User: The target is a bacterial DUF6948 domain-containing protein: MIGKTCIIRTNSAGVFLGTVKERKGKEVLLTDARRIWYWDGAATLSQLANEGTSKPGNCKFPAPVAEVLLTEAIEIIPATEAAIASIAAVPAWKK
The starting antibody Fv is: VH: QVQLQQPGAELVKPGASVKLSCKASGYDFTYSTMHWVKQRPGRGLEWIGRIITIFNLIAYNEKFKSKATLQVDKPSSTAYMQLSSLTSEDSAVYYCARVVYNRRPQFAYWGQGTTLTVSS VL: QAVVTQESALTTSPGETVTLTCRSSTGAVTTSNGPNWVQEKPDHLFTGLIGGTSNRIPGVPARFSGSLIGDKAALTITGGQTEDEAIYFCALRYGSVWVFGGGTKLTVL

Backbone model:
């Protein structure tokens, strides 16, 4: 997983796409991490990781952060090139 | 409207390097993917590589891995391709293209190309 | 590396339907190859037409359609017009890399 761009679900902090820099136990340090606050255009995180979104305009993904340490990761799904490019193309969600 | 501005021509000597630019406007450059394509007469189009801007993830055609280096400058909304150790085989028109993603990639917007001439 | 093959030239007339094809050296073209079609007009003017097999890019006239026919990707121009005289390239994706065909020169007489 180190060096791969993955979708990570956490126990209580939501979902992220980011590059795994470090792992230790349930802890995952991500670089260039983008929170997946709400997604549409994919049935599951598995589909999102394999195919991306068919409805990028309905997704709510804020601007990425340079690093985030996730303290309780519960699943880590490597994303395909197509999915990464699709998620990257979602406009920044901000208030 | 989406625009990709490239210099019209570059003239360089064999053995030198050149850095080709592609200035983007009319969309959010950070949330996009830029591709580079080479065109020689009678040779069609050759895909060189692409860069996914927000993640700085680069893929190359194996043929170009030691020839081309892709970069972006987010503040100026500019993509760059450096070509090294130039030979006459590098004389071509080089395009940048913005690929739009809605699950499926589309080569939707193209620059007008930079004509690179490598001449002794 | 995979080779993508297109007809080198086709001729049609205004109002006629013409189909351009795009073949992969590795086998049947599928939706996972994400077939794209791009038009080149004089002075290096490139315009995207179709991506993802059949998805028309916004602003492209409805006479352009994309499909899979047998083991090939296809671009169909229904009721072709004189301004459709151009070179048409297909592109197929193989993993993270793209391969373009040699292009089809369409002449409209």
């Amino acid at each position: 997983m180190i060096g791969k761009t993955c979708i990570i679900r956490t126990n209580s902090a939501g979902v992220f796409l980011g590059t795994v820099k470090e792992r230790k136990g349930k802890e995952v340090l991500l670089t260039d991490a983008r929170r997946i606050w709400y997604w549409d255009g994919a049935a599951t995180l598995s589909q999102l990781a394999n195919e991306g979104t068919s409805k990028p305009g309905n997704c709510k993904f804020p601007a990425p952060v340079a690093e985030v340490l996730l303290t309780e990761a519960i699943e880590i799904i490597p994303a395909t090139e197509a999915a990464i490019a699709s998620i990257a193309a979602v406009p920044a969600w901000k208030k | 409207q989406v625009q990709l501005q490239q210099p019209g021509a570059e003239l360089v000597k064999p053995g030198a390097s050149v850095k080709l630019s592609c200035k983007a406007s009319g969309y959010d450059f950070t949330y996009s993917t830029m591709h580079w394509v080479k065109q020689r007469p009678g040779r069609g189009l050759e895909w060189i590589g692409r860069i996914i801007t927000i993640f700085n993830l680069i893929a190359y055609n194996e043929k170009f891995k030691s020839k081309a280096t892709l970069q972006v400058d987010k503040p100026s909304s500019t993509a760059y391709m450096q070509l090294s150790s130039l030979t006459s085989e590098d004389s071509a028109v080089y395009y940048c293209a913005r690929v739009v993603y809605n699950r499926r990639p589309q080569f939707a917007y193209w620059g007008q190309g930079t004509t690179l001439t490598v001449s002794s | 590396q995979a080779v993508v093959t297109q007809e080198s030239a086709l001729t049609t007339s205004p109002g006629e339907t013409v189909t351009l094809t795009c073949r992969s050296s590795t086998g049947a073209v599928t939706t996972s190859n994400g077939p794209n079609w791009v038009q080149e007009k004089p002075d290096h003017l490139f315009t995207g037409l179709i991506g993802g097999t059949s998805n028309r890019i916004p602003g492209v006239p409805a006479r352009f359609s994309g499909s899979l026919i047998g083991d090939k990707a296809a671009l169909t121009i229904t009721g072709g017009q004189t301004e459709d005289e151009a070179i048409y390239f297909c592109a197929l994706r193989y993993g993270s890399v793209w391969v373009f065909g040699g292009g089809t020169k369409l002449t409209v007489l």
Where do they meet?

Reply: The antibody, numbered sequentially along each chain, covers the target's E81–A89 helical stretch and nearby L17, D32, R34 and P64, while CDR-H3 reaches E51. All structures and binding changes here are computed predictions, unconfirmed by measurement.

User: What happens with heavy-chain I52->K, F55->N and R103->H?

Reply: I52 and F55 both cover target I84, and R103 forms a salt bridge with target E51. The mutant ranks far worse, with no reliable pose. Polar replacements probably suit the hydrophobic patch poorly.

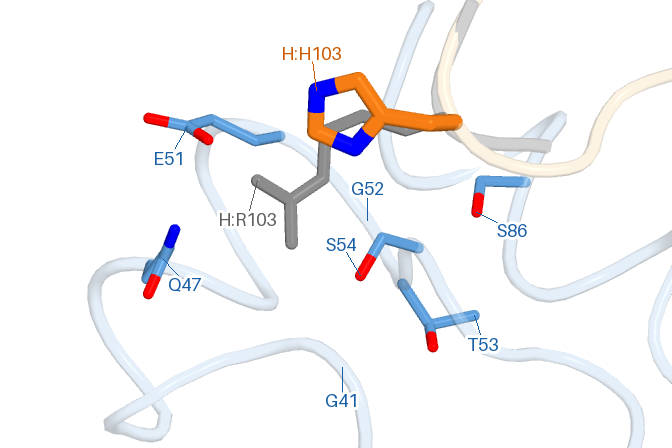
Heavy-chain R103->H overlaid on the parent's pose near target E51 and T53, with old side chains gray, new ones orange and target residues blue. In every panel, a dashed line is a polar contact in that particular model; the text counts only contacts that most of the models share.

User: And heavy-chain Y31->L, F55->N and L57->W?

Reply: Y31 lies against target R34, P64 and A92, while F55 and L57 share target I84. By the model, binding is far less likely. No dependable pose emerges, perhaps because two aromatic contacts go at once.

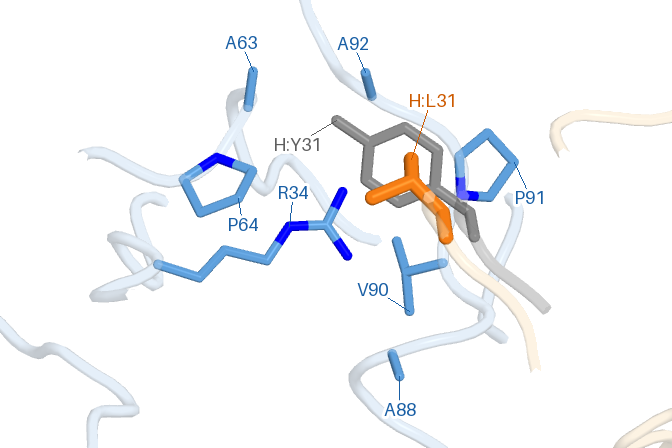
Heavy-chain Y31->L overlaid on the parent's pose near target R34, P64 and A92.

User: What about heavy-chain Y31->W with N102->H?

Reply: Besides Y31's contacts, this affects N102, which grazes target T53 to P56. It ranks far worse and cannot be placed confidently. Either larger side chain might crowd the site.

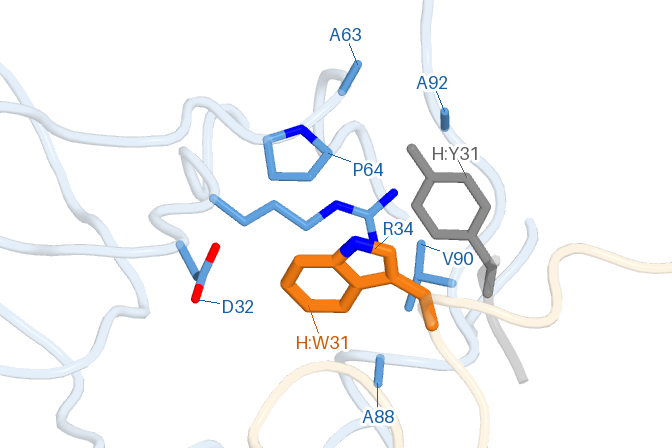
Heavy-chain Y31->W beside target R34, P64 and A92.

User: Heavy-chain I54->S and F55->G, with light-chain S96->L?

Reply: I54 and F55 meet at target A88, and S96 touches target E81. The ranking is far worse, the pose uncertain. Serine and glycine plausibly strip too much hydrophobic surface from CDR-H2.

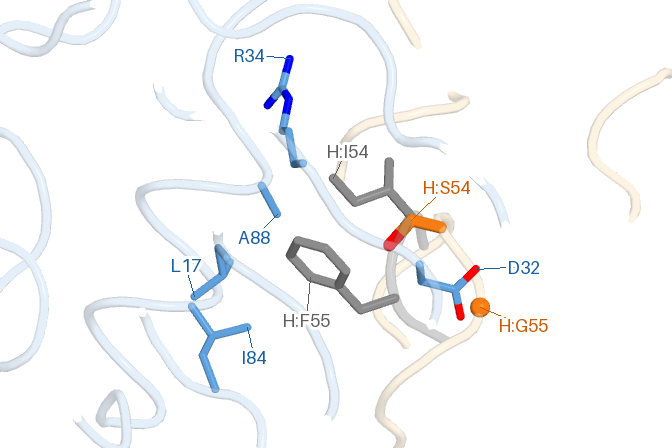
Heavy-chain I54->S and F55->G overlaid on the parent's pose near target L17, I84 and A88.

User: How do heavy-chain F55->Y, Y101->F and R103->A fare?

Reply: F55 contacts target L17, D32, I84 and A88, Y101 rests on target A85 and S86, and R103 pairs with target E51. The model finds binding far less likely and settles on no pose. A shifted hydroxyl or the missing charge could be responsible.

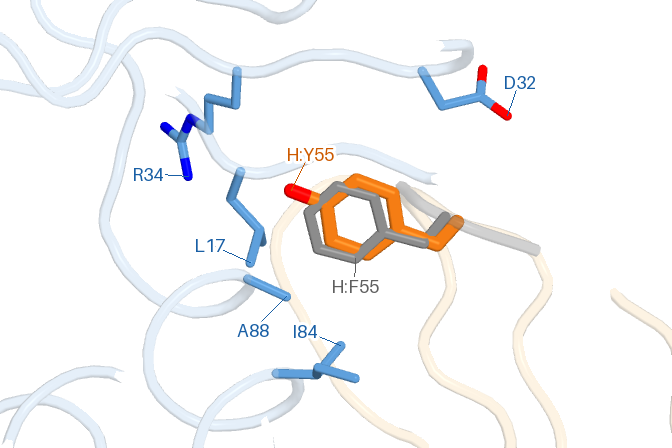
Heavy-chain F55->Y beside target L17, D32, I84 and A88.

User: What about heavy-chain N56->H and N102->S?

Reply: N56 has no lasting contact, and N102 only skims the target. This mutant ranks better and becomes the parent. H56 hydrogen-bonds to target D32, while S102 stays peripheral. The new bond to a carboxylate is the likelier reason, though neither substitution is tested alone.

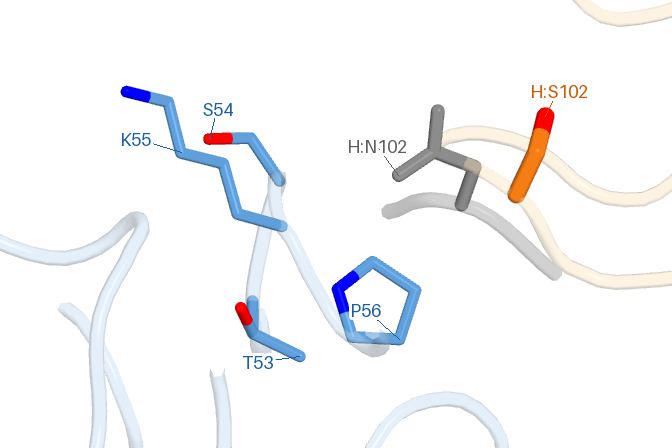
Heavy-chain N102->S beside target T53, S54 and P56.

User: From there, heavy-chain I52->V, L57->H and Y101->L?

Reply: In this parent, I52 touches target A85, L57 target I84, and Y101 target A85 and A89. The result ranks far worse, without a trustworthy pose. Together the substitutions may loosen the hold on the helix.

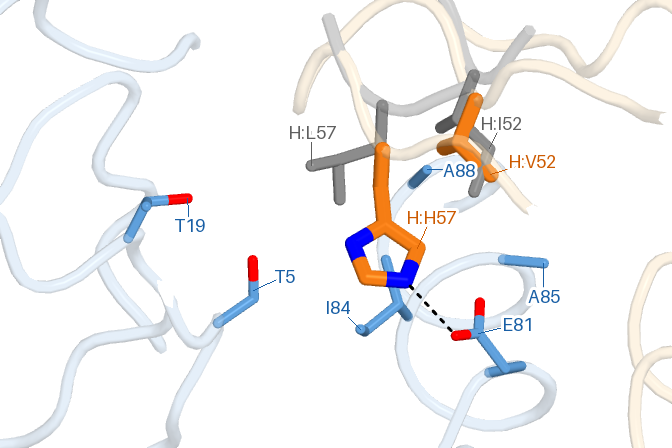
Heavy-chain L57->H and I52->V near target I84 and A85.

User: And heavy-chain I54->V with F55->Y?

Reply: I54 contacts target R34, P64 and A88, and F55 target L17, R34, I84 and A88. It ranks worse. Both replacements lose R34, and Y55 gains D32. The hydroxyl may fit awkwardly in these largely nonpolar surroundings.

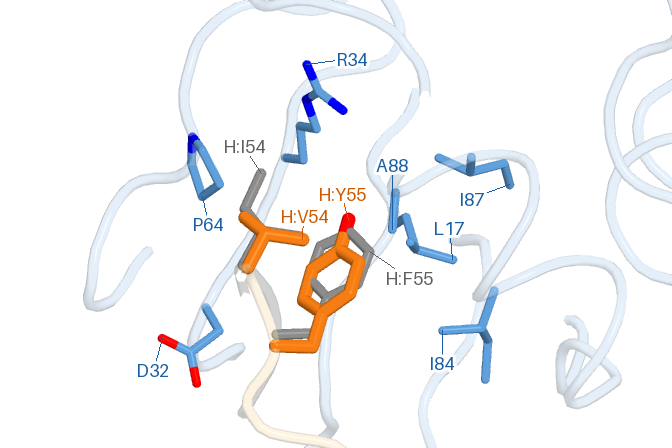
Heavy-chain F55->Y and I54->V among target L17, R34, I84 and A88.

User: Heavy-chain Y31->L with L57->N?

Reply: Y31 leans on target R34 and A92, and L57 on target I84. Predicted binding becomes far less likely, with no clear pose. Leucine may be unable to replace the flat ring against arginine, and asparagine is a polar partner for isoleucine.

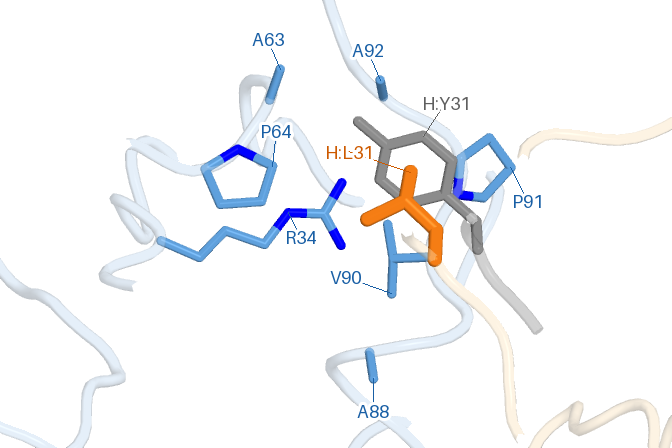
Heavy-chain Y31->L near target R34, P64 and A92.

User: What does heavy-chain I54->V do with light-chain R93->L?

Reply: I54 touches target R34, P64 and A88, while R93 just brushes target A82. The mutant ranks far better and is the new parent. V54 keeps P64 and A88, L93 settles against target E81, and heavy-chain L57 leaves target I84. Since valine also appears in the poorer Y55 mutant, I suspect the gain comes from leucine covering E81's aliphatic stem.

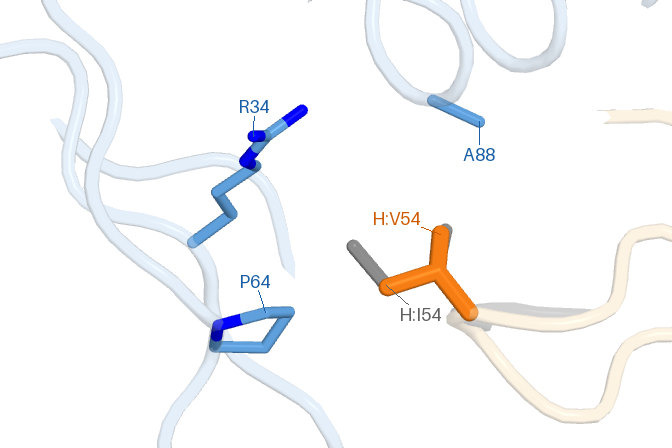
Heavy-chain I54->V beside target R34, P64 and A88.

User: Next, heavy-chain F55->I and S102->Y?

Reply: F55 now spans target L17, R34, P64, I84 and A88, and S102 makes a backbone hydrogen bond with target S86. This ranks far worse. I55 reaches only target D32, Y102 holds no contact, and heavy-chain H56 loses its bond. A branched side chain apparently cannot fill the ring's space.

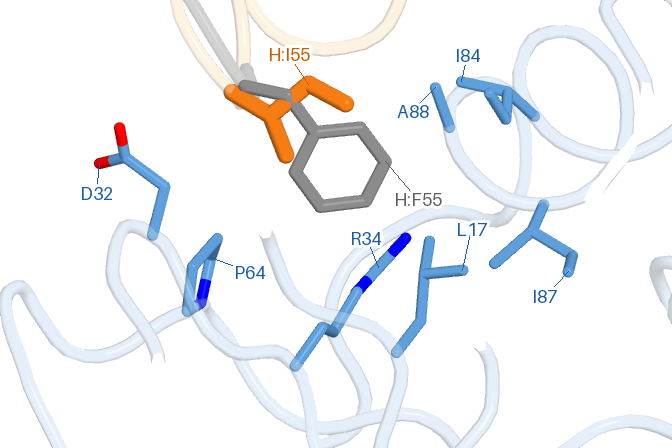
Heavy-chain F55->I near target L17, D32, I84 and A88.

User: What about heavy-chain T53->I, R104->K and P105->Y?

Reply: None of the original three contacts the target consistently. By the model, the mutant is more likely to bind, so it is carried forward. I53 makes no contact, K104 grazes target E51, and Y105 covers target A82 and A85. Heavy-chain Y101 gains hydrogen bonds to the backbone of target E51 and A82. Small alanines probably let both rings lie close to the helix.

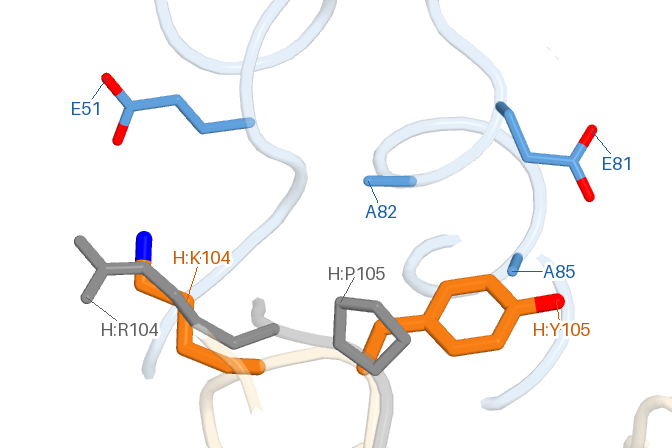
Heavy-chain P105->Y and R104->K near target E51, A82 and A85.

User: Heavy-chain I52->P, L57->I and R103->K?

Reply: I52 sits on target I84, L57 on target T5, and R103 now only skirts target T53 and S54. The mutant ranks far worse and lacks a credible pose. Proline may distort CDR-H2, though it is not isolated.

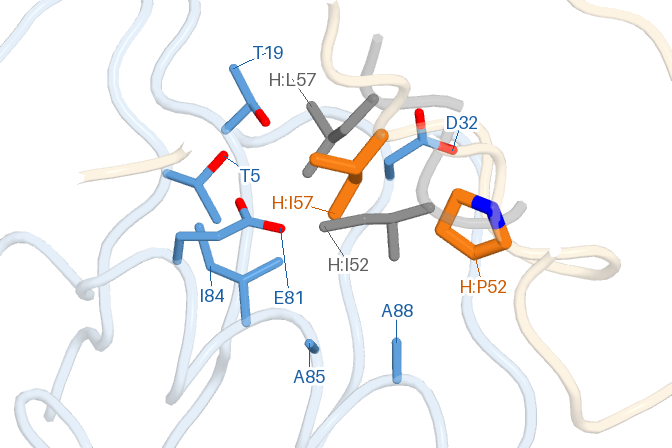
Heavy-chain L57->I and I52->P near target T5 and I84.

User: And heavy-chain F55->Y with Y105->P?

Reply: F55 fills the patch around target L17 and I84, and Y105 covers target A82 and A85. Binding is far less likely in the model. Y55 loses target R34 and P64, P105 makes no contact, and the bonds to target D32 and E51 disappear. Both substitutions probably cost packing.

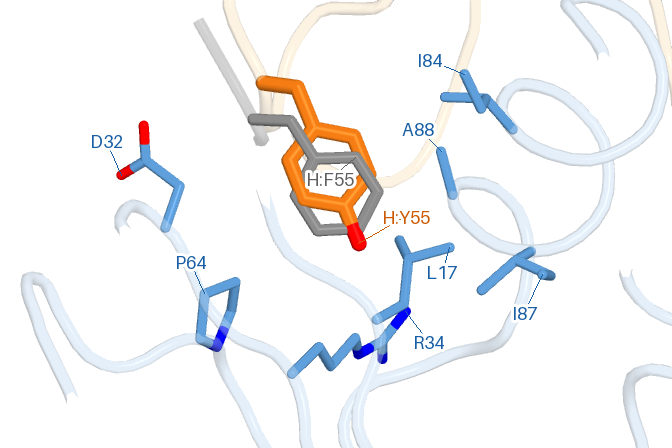
Heavy-chain F55->Y among target L17, R34, P64 and I84.

User: How about heavy-chain I53->T, H56->N and A108->V?

Reply: Only H56 engages the target, through D32. This one ranks worse. None of the replacements makes a stable contact, and heavy-chain Y101 loses its bond to target A82. That fits a useful role for H56, without proving it.

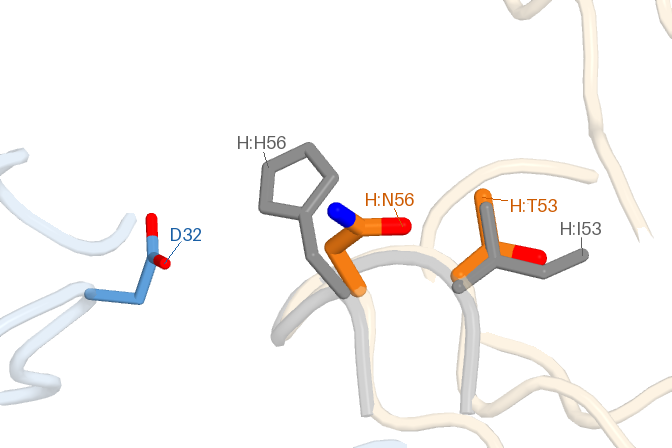
Heavy-chain H56->N and I53->T, shown with target D32.

User: Heavy-chain Y101->H with light-chain L93->F?

Reply: Y101 bonds to the backbone of target E51 and A82 and lies along the helix, while L93 rests on target E81. The model rates binding less likely. H101 keeps only target A85 and F93 hardly reaches E81, although heavy-chain R103 regains its salt bridge. Histidine is probably too short for tyrosine's bonds.

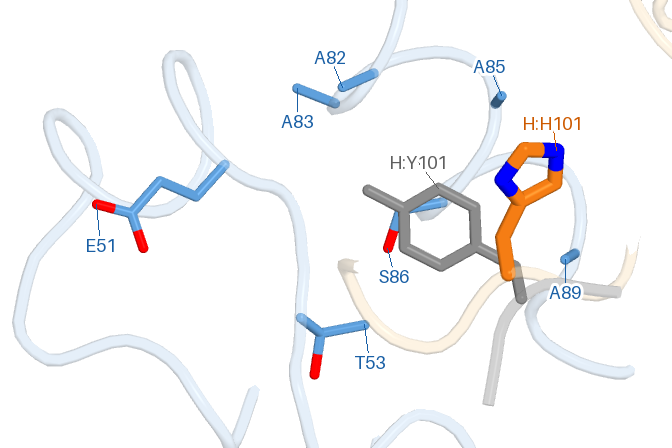
Heavy-chain Y101->H near target E51, A82, A85 and S86.

User: And heavy-chain R50->H with light-chain L93->G?

Reply: Both original residues meet target E81, R50 through a salt bridge. The mutant ranks worse. H50 still touches and hydrogen-bonds to E81, but G93 makes no contact, and heavy-chain Y101 loses target A82. Weaker charge pairing and lost packing may both contribute.

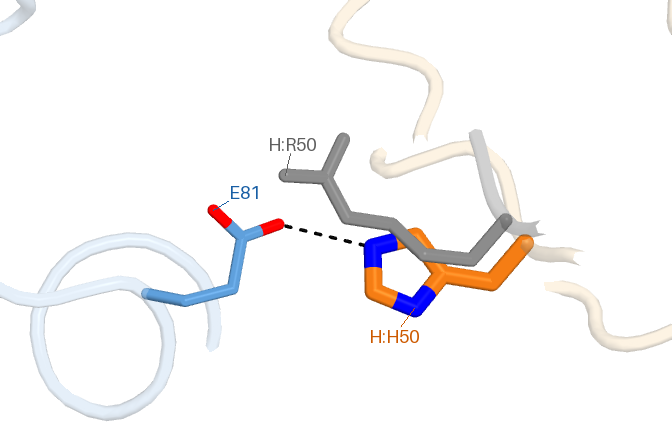
Heavy-chain R50->H beside target E81.

User: Which design comes out best?

Reply: The one combining heavy-chain T53->I, I54->V, N56->H, N102->S, R104->K and P105->Y with light-chain R93->L. It ranks far better than the start and has a confidently predicted interface.
Its sequence is: VH: QVQLQQPGAELVKPGASVKLSCKASGYDFTYSTMHWVKQRPGRGLEWIGRIIIVFHLIAYNEKFKSKATLQVDKPSSTAYMQLSSLTSEDSAVYYCARVVYSRKYQFAYWGQGTTLTVSS VL: QAVVTQESALTTSPGETVTLTCRSSTGAVTTSNGPNWVQEKPDHLFTGLIGGTSNRIPGVPARFSGSLIGDKAALTITGGQTEDEAIYFCALLYGSVWVFGGGTKLTVL

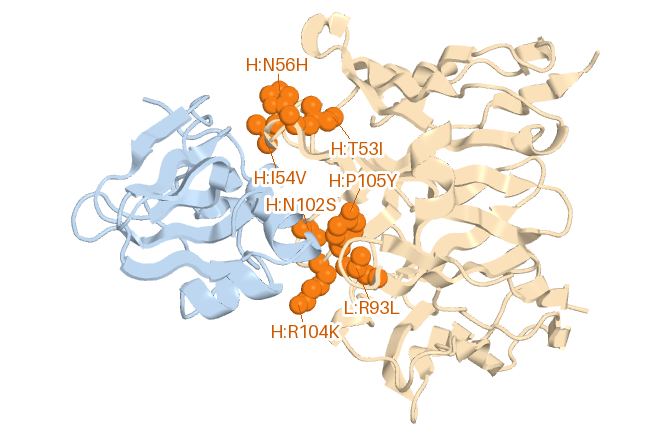
The final complex, with the target pale blue, the binder pale orange and side chains that differ from the start as orange spheres.

User: What does this target want from a binder?

Reply: The predictions favor close hydrophobic packing with a few polar anchors. On the heavy chain, that means F55 over target L17, I84 and A88, flanked by aliphatic residues at 52, 54 and 57, with Y31 against target R34 and P64. Tyrosines at 101 and 105 suit the alanine-rich helix, and Y101 also reaches backbone atoms. Target D32 favors a hydrogen-bonding partner such as heavy-chain H56, and target E81 favors heavy-chain R50 with light-chain L93 and S96 alongside.

The predictions argue against replacing heavy-chain F55, even with tyrosine, changing heavy-chain Y31 or Y101, or putting polar residues or proline into the hydrophobic contacts of CDR-H2. Because every mutant combines substitutions, these preferences remain inferences.